Designing a nanobody against a DUF503 domain-containing protein

An asparagine on a helix of this DUF503 domain-containing protein sits among the framework and CDR2 side chains of the starting nanobody. Beside that helix runs a target strand, where CDR3 pairs backbone to backbone.

The target sequence is MRMWRSYESPVFGILMLEIKVQGAKSLKDRRQVFRSLQTLLRKRWNVSVTDLGPSGSWSDLAMAVGIVGSSFDSVEDTLSDVMRFLNMKEELSEFSIVRMKREVEKYDVF

The starting nanobody is DVQLQASGGGSVQAGGSLRLSCVASQNIFKDYEVGWYRQVPGSQRERVALIGRRYTLYAGSVEGRFTISRDNAKNSIYLQMNNLKPEDSAVYYCRALNWENYWGQGTQVTVSS

Co-folded model of the target and the binder:
């Protein structure tokens, strides 16, 4: 019966990052890097941004960026723009991107 | 496990050109953040060029002279280096950044005046 649905299927994108904060002298320094990135990303794109820990580290920051959209191409383009921005910020700031993983999934829930 | 093989380095006079190649043992470059870095002994590696899904980035010192490209059919990325300068002399490394962080072995570029 799903063959006569007229709705678009939602597309979810997630970008997982592992970041090394260089020159950190406290947990506050790590939080400031995360909050700065979170603010900059959300100002530019309609994305969700969260700190994944680990707690207690001055220099290790795992974080995720999430987006939902109505087409594969629009989600991919947004994640590509986000990744470009983060790579540009890496060159200008005191952190490095150690790992990243991007996944984009189409959900046929309707 | 992924292996990256960088090649194409050599000696060239200033103003010359070289093309570096990096071949992956698996088809990973089409969806990865991939790039070229260089290192002079005693210094940190610097990013020279990066190619993502729909964009490229270059270090300011090489913009307009270097071109990164990708050939997914050959599992390869390239760095075309034109108008080479002595300050471009370094060991060049390719990198594929994904859940794993893969580096190739270096290839030496030497530019004489």
């Amino acid at each position: 019966m799903r063959m006569w649905r007229s709705y678009e299927s939602p597309v979810f994108g997630i970008l997982m990052l592992e970041i090394k904060v260089q020159g950190a002298k406290s947990l506050k320094d790590r939080r400031q890097v995360f909050r700065s990135l979170q603010t900059l990303l959300r100002k530019r794109w309609n994305v969700s941004v969260t700190d994944l820990g680990p707690s207690g580290s001055w220099s290790d920051l795992a974080m995720a960026v999430g987006i939902v959209g109505s087409s594969f191409d629009s989600v991919e383009d947004t994640l590509s723009d986000v990744m470009r921005f983060l790579n540009m910020k890496e060159e200008l700031s005191e952190f490095s991107i150690v790992r990243m993983k991007r996944e984009v999934e189409k959900y046929d829930v309707f | 496990d992924v292996q990256l093989q960088a090649s194409g380095g050599g000696s060239v006079q200033a103003g010359g050109s070289l093309r570096l190649s990096c071949v992956a043992s698996q088809n990973i470059f089409k969806d990865y953040e991939v790039g070229w870095y260089r290192q002079v002994p005693g210094s940190q590696r610097e990013r020279v060029a990066l190619i993502g899904r729909r964009y490229t980035l270059y270090a300011g010192s090489v913009e307009g002279r270097f071109t990164i490209s990708r050939d997914n059919a050959k599992n390869s990325i390239y760095l075309q280096m034109n108008n080479l300068k002595p300050e471009d002399s370094a060991v060049y490394y390719c990198r594929a950044l994904n859940w794993e962080n893969y580096w190739g072995q270096g290839t030496q570029v030497t530019v004489s005046s």

Numbering runs sequentially along each chain and follows no antibody scheme. All structures and changes in binding here are computed, not measured. Each candidate is one substitution in the parent sequence, the best design up to that point.

With L to F at position 57, the binder is predicted to underperform the parent sequence. This CDR2 leucine lies against R84 and M88 on the target helix. Phenylalanine yields no reliable pose, perhaps because its rigid ring fits that surface less well.

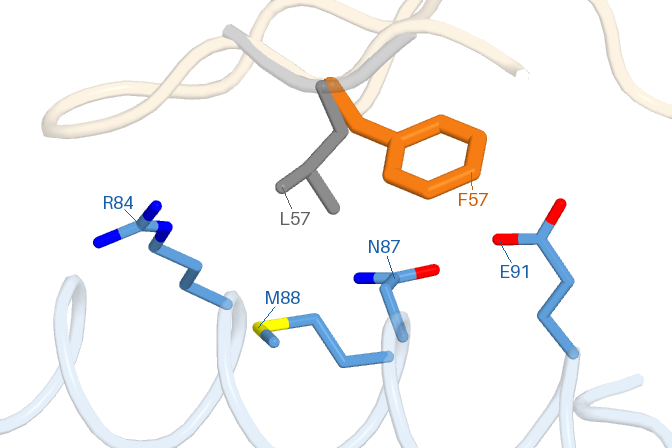
L to F at position 57, overlaid on the parent pose near target R84, N87, M88 and E91, with the old side chain gray, the new one orange and target residues blue. In every panel, a dashed line is a polar contact in that particular model; the text follows the consensus of the predictions, so the two can differ.

For Y to L at position 55, predicted binding worsens. The CDR2 tyrosine covers target S80, M83 and R84 and hydrogen bonds to N87. Leucine has neither the broad ring nor the hydroxyl, and the complex cannot be placed with confidence. Either loss could be responsible.

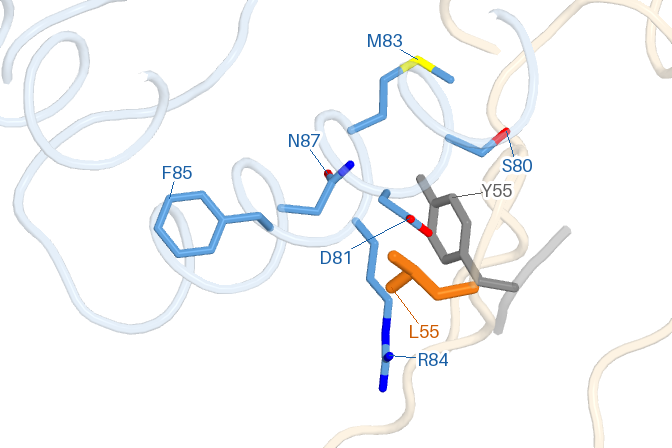
Y to L at position 55, overlaid on the parent pose near target S80, D81, M83, R84, F85 and N87.

The R to E substitution at position 53 looks like a wash in the prediction. This CDR2 arginine forms a salt bridge with target E76 but sits close to the positive R102. Glutamate reverses the arrangement, bridging to R102 while approaching the negative E76, so it seems to trade one repulsion for another. Binder E33 also gains a hydrogen bond to target N87, and binder R54 a contact with E76, but the parent stays.

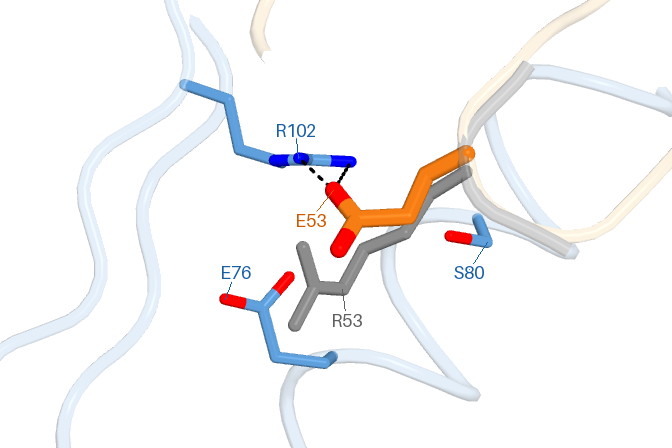
R to E at position 53, with target E76, S80 and R102.

As long as it carries E to T at position 33, the binder is expected to trail the parent. This CDR1 glutamate rests against target M83 and M100, spanning helix and strand. Threonine gives no dependable pose, and the missing charge or the branched shape could be the cause.

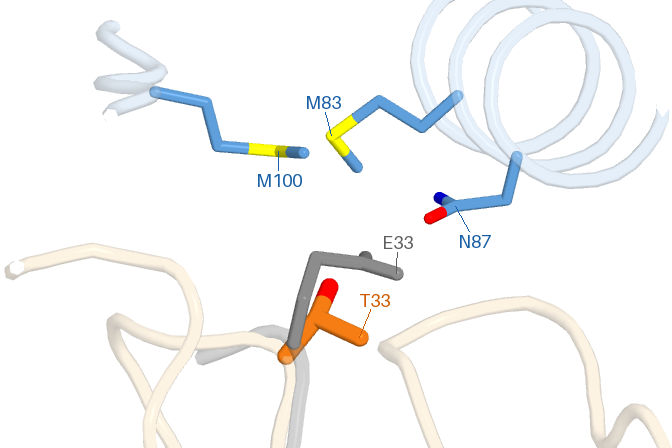
E to T at position 33, overlaid on the parent pose near target M83, N87 and M100.

When L becomes I at position 97, computed binding worsens. The CDR3 leucine lies on target R99 and M100. Isoleucine is just as hydrophobic, yet no convincing complex emerges, which suggests that branching next to the backbone is awkward here.

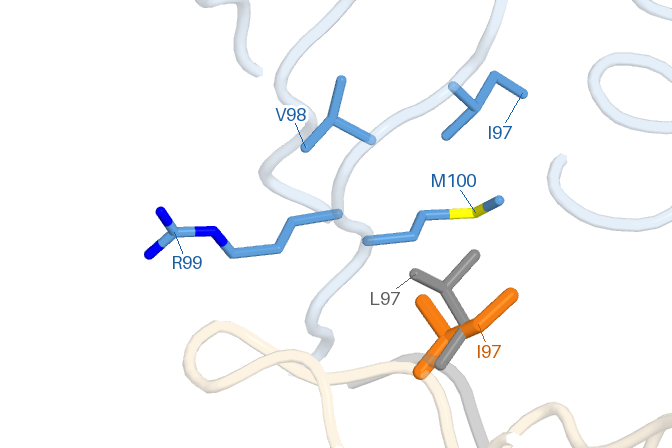
L to I at position 97, with target I97, V98, R99 and M100.

Modelled with E to L at position 33, the candidate looks like a step backward. Leucine might seem a natural partner for target M83 and M100, but its pose is uncertain. Like threonine it lacks the carboxylate, hinting that the glutamate supplies more than packing.

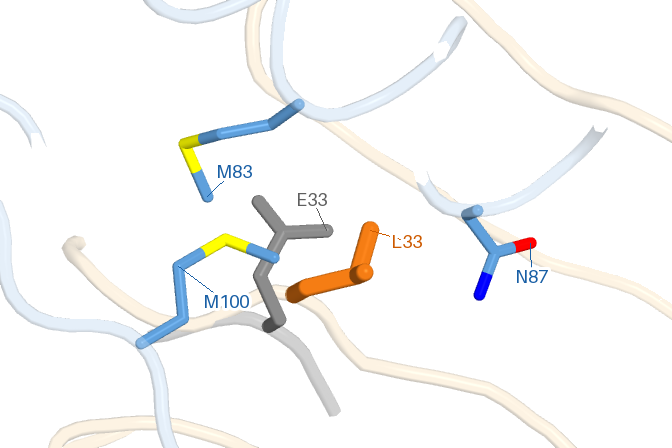
E to L at position 33, with target M83, N87 and M100.

A binder with L to Q at position 57 is predicted to fall short of the parent. Glutamine puts a polar amide where leucine meets target R84 and M88, and no trustworthy pose results. Taken with phenylalanine, this suggests the spot prefers a medium-sized aliphatic side chain.

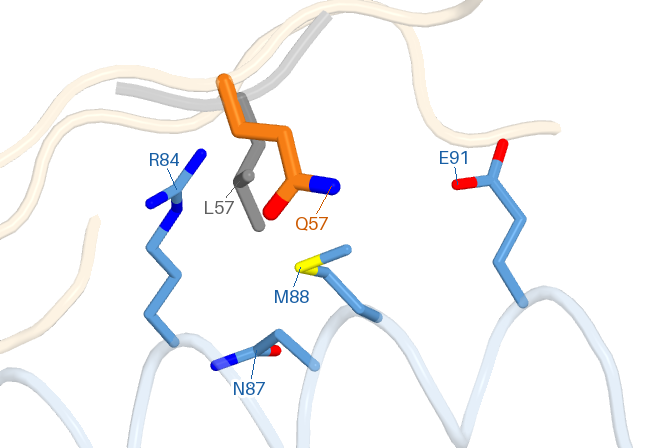
L to Q at position 57, overlaid on the parent pose near target R84, N87, M88 and E91.

With N to G at position 98, predicted binding improves. This CDR3 residue hydrogen bonds backbone to backbone with target M100, and glycine keeps that bond, although binder L97 loses its contact with M100. No new contact explains the gain; glycine may let the loop settle more easily against the strand. G98 enters the parent sequence.

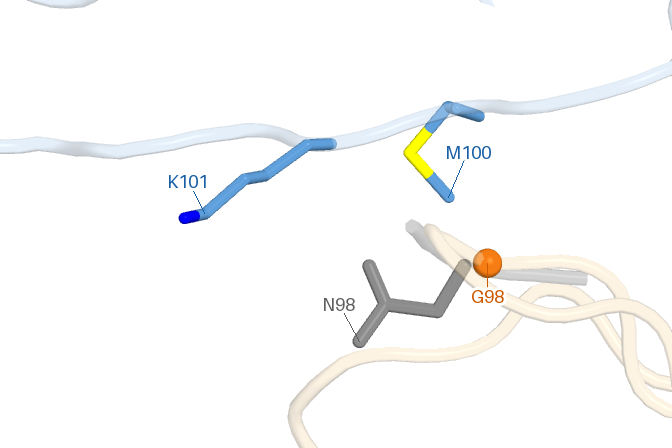
N to G at position 98, with target M100 and K101.

The G to Y substitution at position 98 looks like a large step backward in the model. Glycine pairs with target M100 through backbone alone, and with tyrosine the complex has no well-defined pose. A bulky ring probably crowds the loop or denies it a conformation open to glycine.

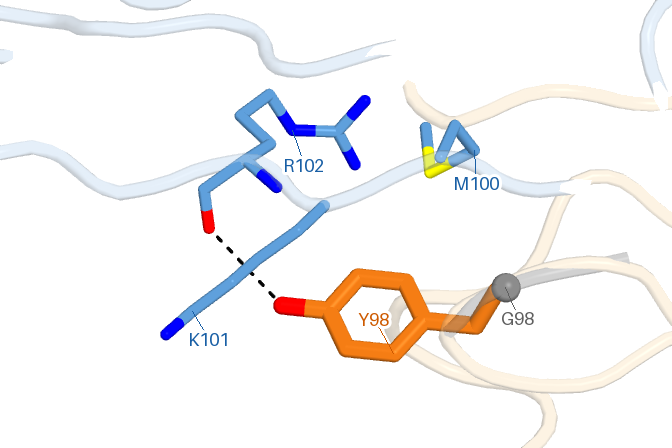
G to Y at position 98, with target M100, K101 and R102.

Given R to H at position 53, the binder is expected to outbind the parent. Histidine replaces the salt bridge to target E76 with hydrogen bonds to both E76 and R102, lies against both, and adds a backbone hydrogen bond with S80. A mostly neutral ring that can donate and accept plausibly suits this oppositely charged pair better than either arginine or glutamate. The gain comes even though binder E33 loses a salt bridge to R102 and binder R54 loses packing with D77 and S80. H53 is carried forward.

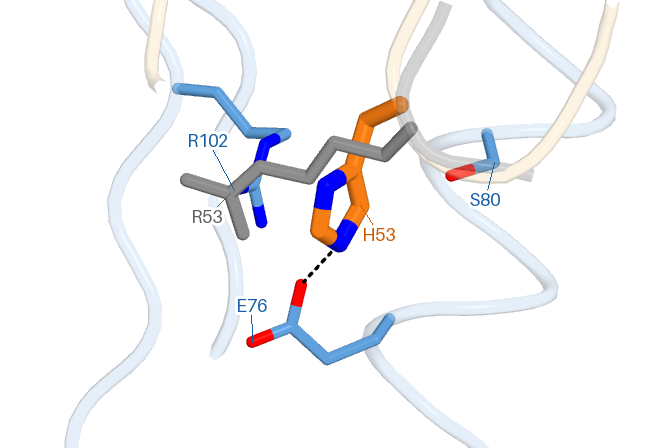
R to H at position 53, with target E76, S80 and R102.

For W to D at position 99, computed binding improves. The CDR3 tryptophan leans on target K101, while its backbone hydrogen bonds with target R99 and M100. Aspartate gives up the packing and keeps the bonds, so the ring appears dispensable. A negative charge may suit this basic strand, though no new salt bridge appears. D99 joins the parent sequence.

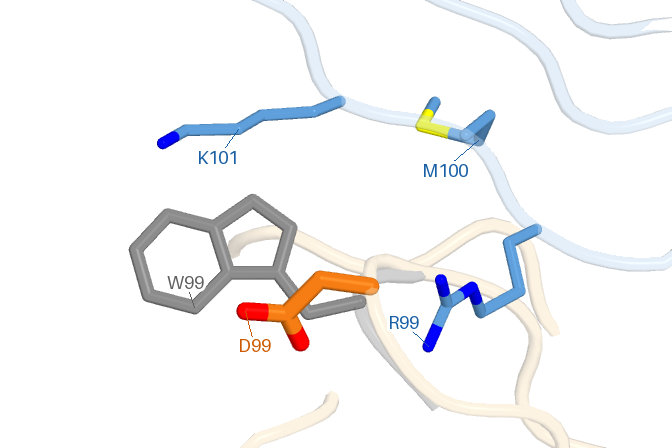
W to D at position 99, with target R99, M100 and K101.

In the prediction, N to E at position 101 looks like a major setback. The CDR3 asparagine only grazes target V98, and glutamate finds no lasting partner. The pose shifts, and binder R47 loses its packing with target E91, L50 its packing with N87, and H53 its hydrogen bond to R102. So slight an original contact does not explain this; the residue may help shape the loop.

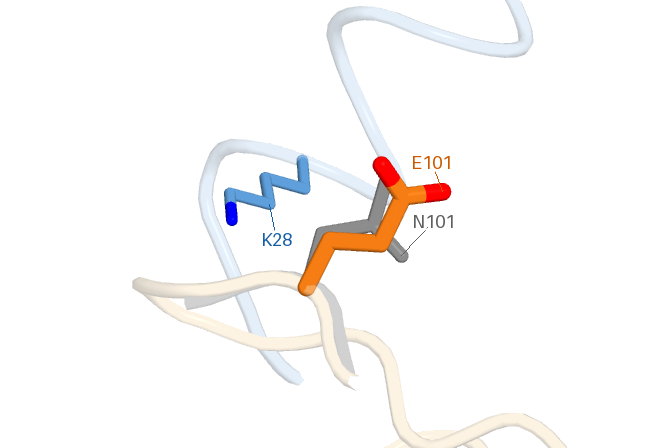
N to E at position 101, with the old binder overlaid on the new pose and target K28 drawn.

With E to D at position 100, the binder is predicted to track the parent closely. The CDR3 glutamate forms a salt bridge with target R99, which the shorter aspartate hardly reaches. That bridge seems to contribute little, and the parent keeps its glutamate.

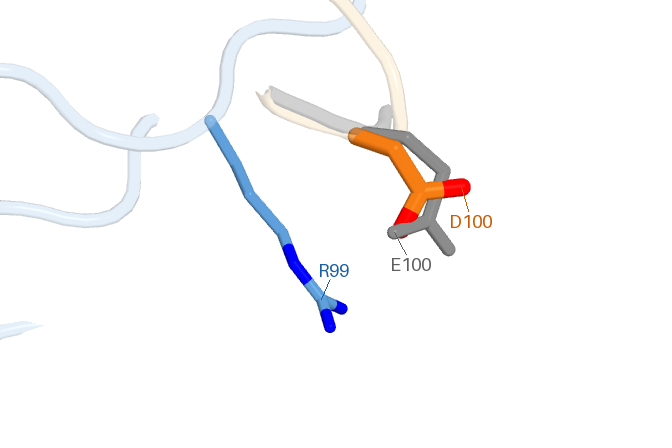
E to D at position 100, with target R99.

When E becomes D at position 33, modelled binding holds. In this parent the glutamate touches target M83 and M100 and hydrogen bonds to N87. Aspartate keeps only the M100 contact, while binder L50 slips off N87 and H53 loses its bond to R102. The contacts do not explain the tolerance, but the contrast with threonine and leucine points to the carboxylate. E33 stays.

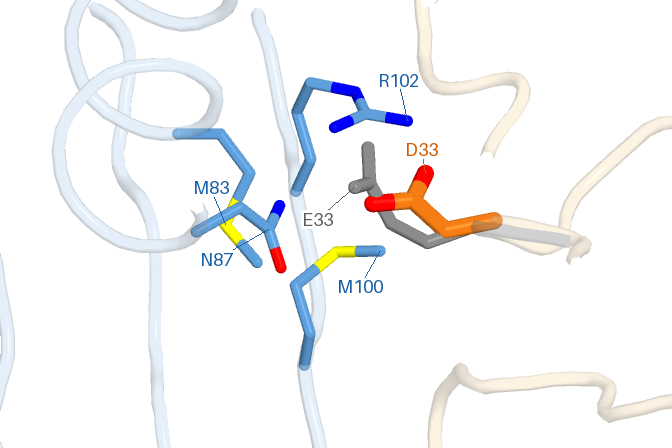
E to D at position 33, with target M83, N87, M100 and R102.

The G to Q candidate at position 98 looks like a step backward by prediction. Glutamine preserves the backbone bond to target M100 and adds packing there, but binder H53 loses its hydrogen bond to R102 and binder L97 its contact with target R99. As with asparagine and tyrosine, a side chain here seems to cost more than it brings.

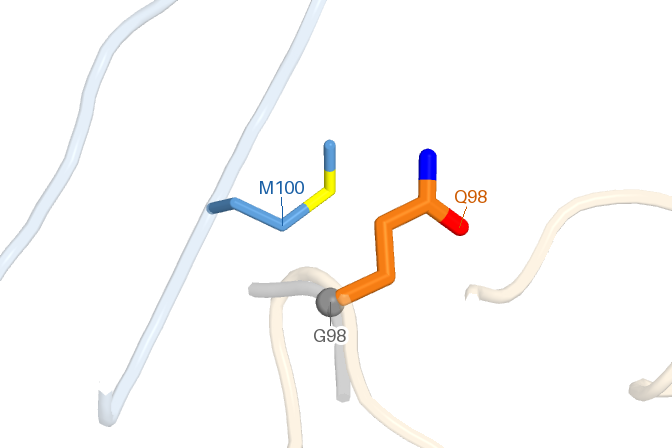
G to Q at position 98, with target M100.

With L to I at position 50, the binder is expected to keep pace with the parent. Both side chains rest on target N87 from CDR2, and with isoleucine, binder L57 also reaches N87. This position appears less sensitive to branching than binder position 97, and the leucine is retained.

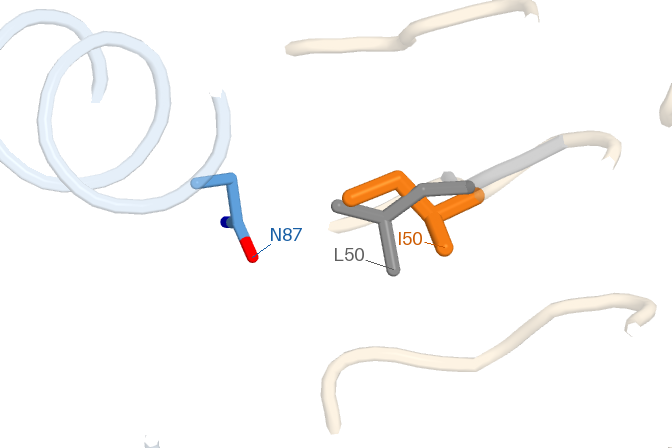
L to I at position 50, with target N87.

For E to P at position 33, predicted binding worsens sharply. No credible pose remains in which to follow the glutamate's contacts with target M83, N87 and M100. Proline removes the carboxylate and also constrains the backbone and takes away its amide hydrogen, which may explain why the drop is so large.

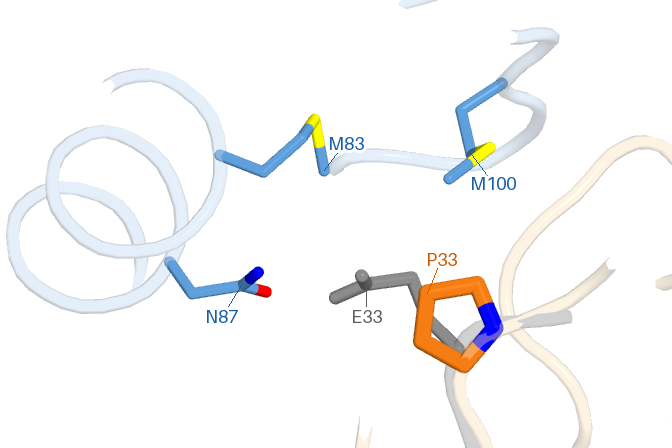
E to P at position 33, overlaid on the parent pose near target M83, N87 and M100.

The best design combines H53, G98 and D99. It is predicted to bind far better than the starting nanobody, and its modelled interface is moderately confident.

Its sequence is DVQLQASGGGSVQAGGSLRLSCVASQNIFKDYEVGWYRQVPGSQRERVALIGHRYTLYAGSVEGRFTISRDNAKNSIYLQMNNLKPEDSAVYYCRALGDENYWGQGTQVTVSS

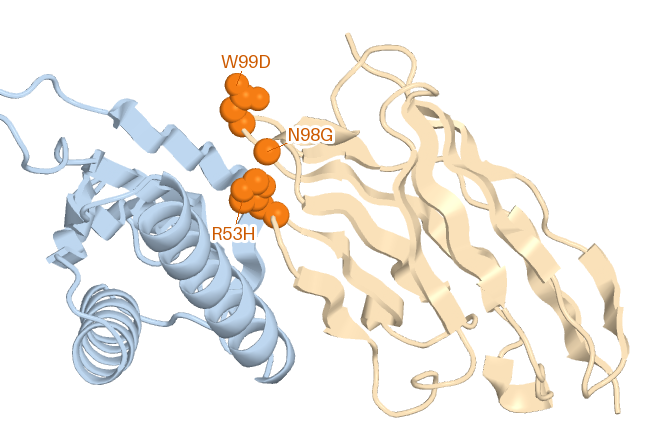
The whole final complex, with the target pale blue, the binder pale orange and side chains that differ from the start shown as orange spheres.

On the target helix, the predictions favor keeping the binder residues gathered around N87: a tyrosine at 55, leucine or isoleucine at 50, and an acid at 33, with leucine at 57 covering target R84 and M88. Binder R47 hydrogen bonds to N87 and forms salt bridges with target E90 and E91, and binder R54 does the latter with D73 and D77, though neither is varied here. Between target E76 and R102, histidine at binder position 53 is preferred to either full charge.

Along the target strand, the predictions favor backbone pairing with M100, supported by binder leucine at 97, glycine at 98 and aspartate over tryptophan at 99. Binder R95, also untested, hydrogen bonds to the backbone of target I97, and either acid serves at binder position 100. The choices they disfavor in the binder are threonine, leucine and especially proline at 33, leucine at 55, phenylalanine or glutamine at 57, isoleucine at 97, glutamate at 101, and a side chain at 98, above all a bulky one.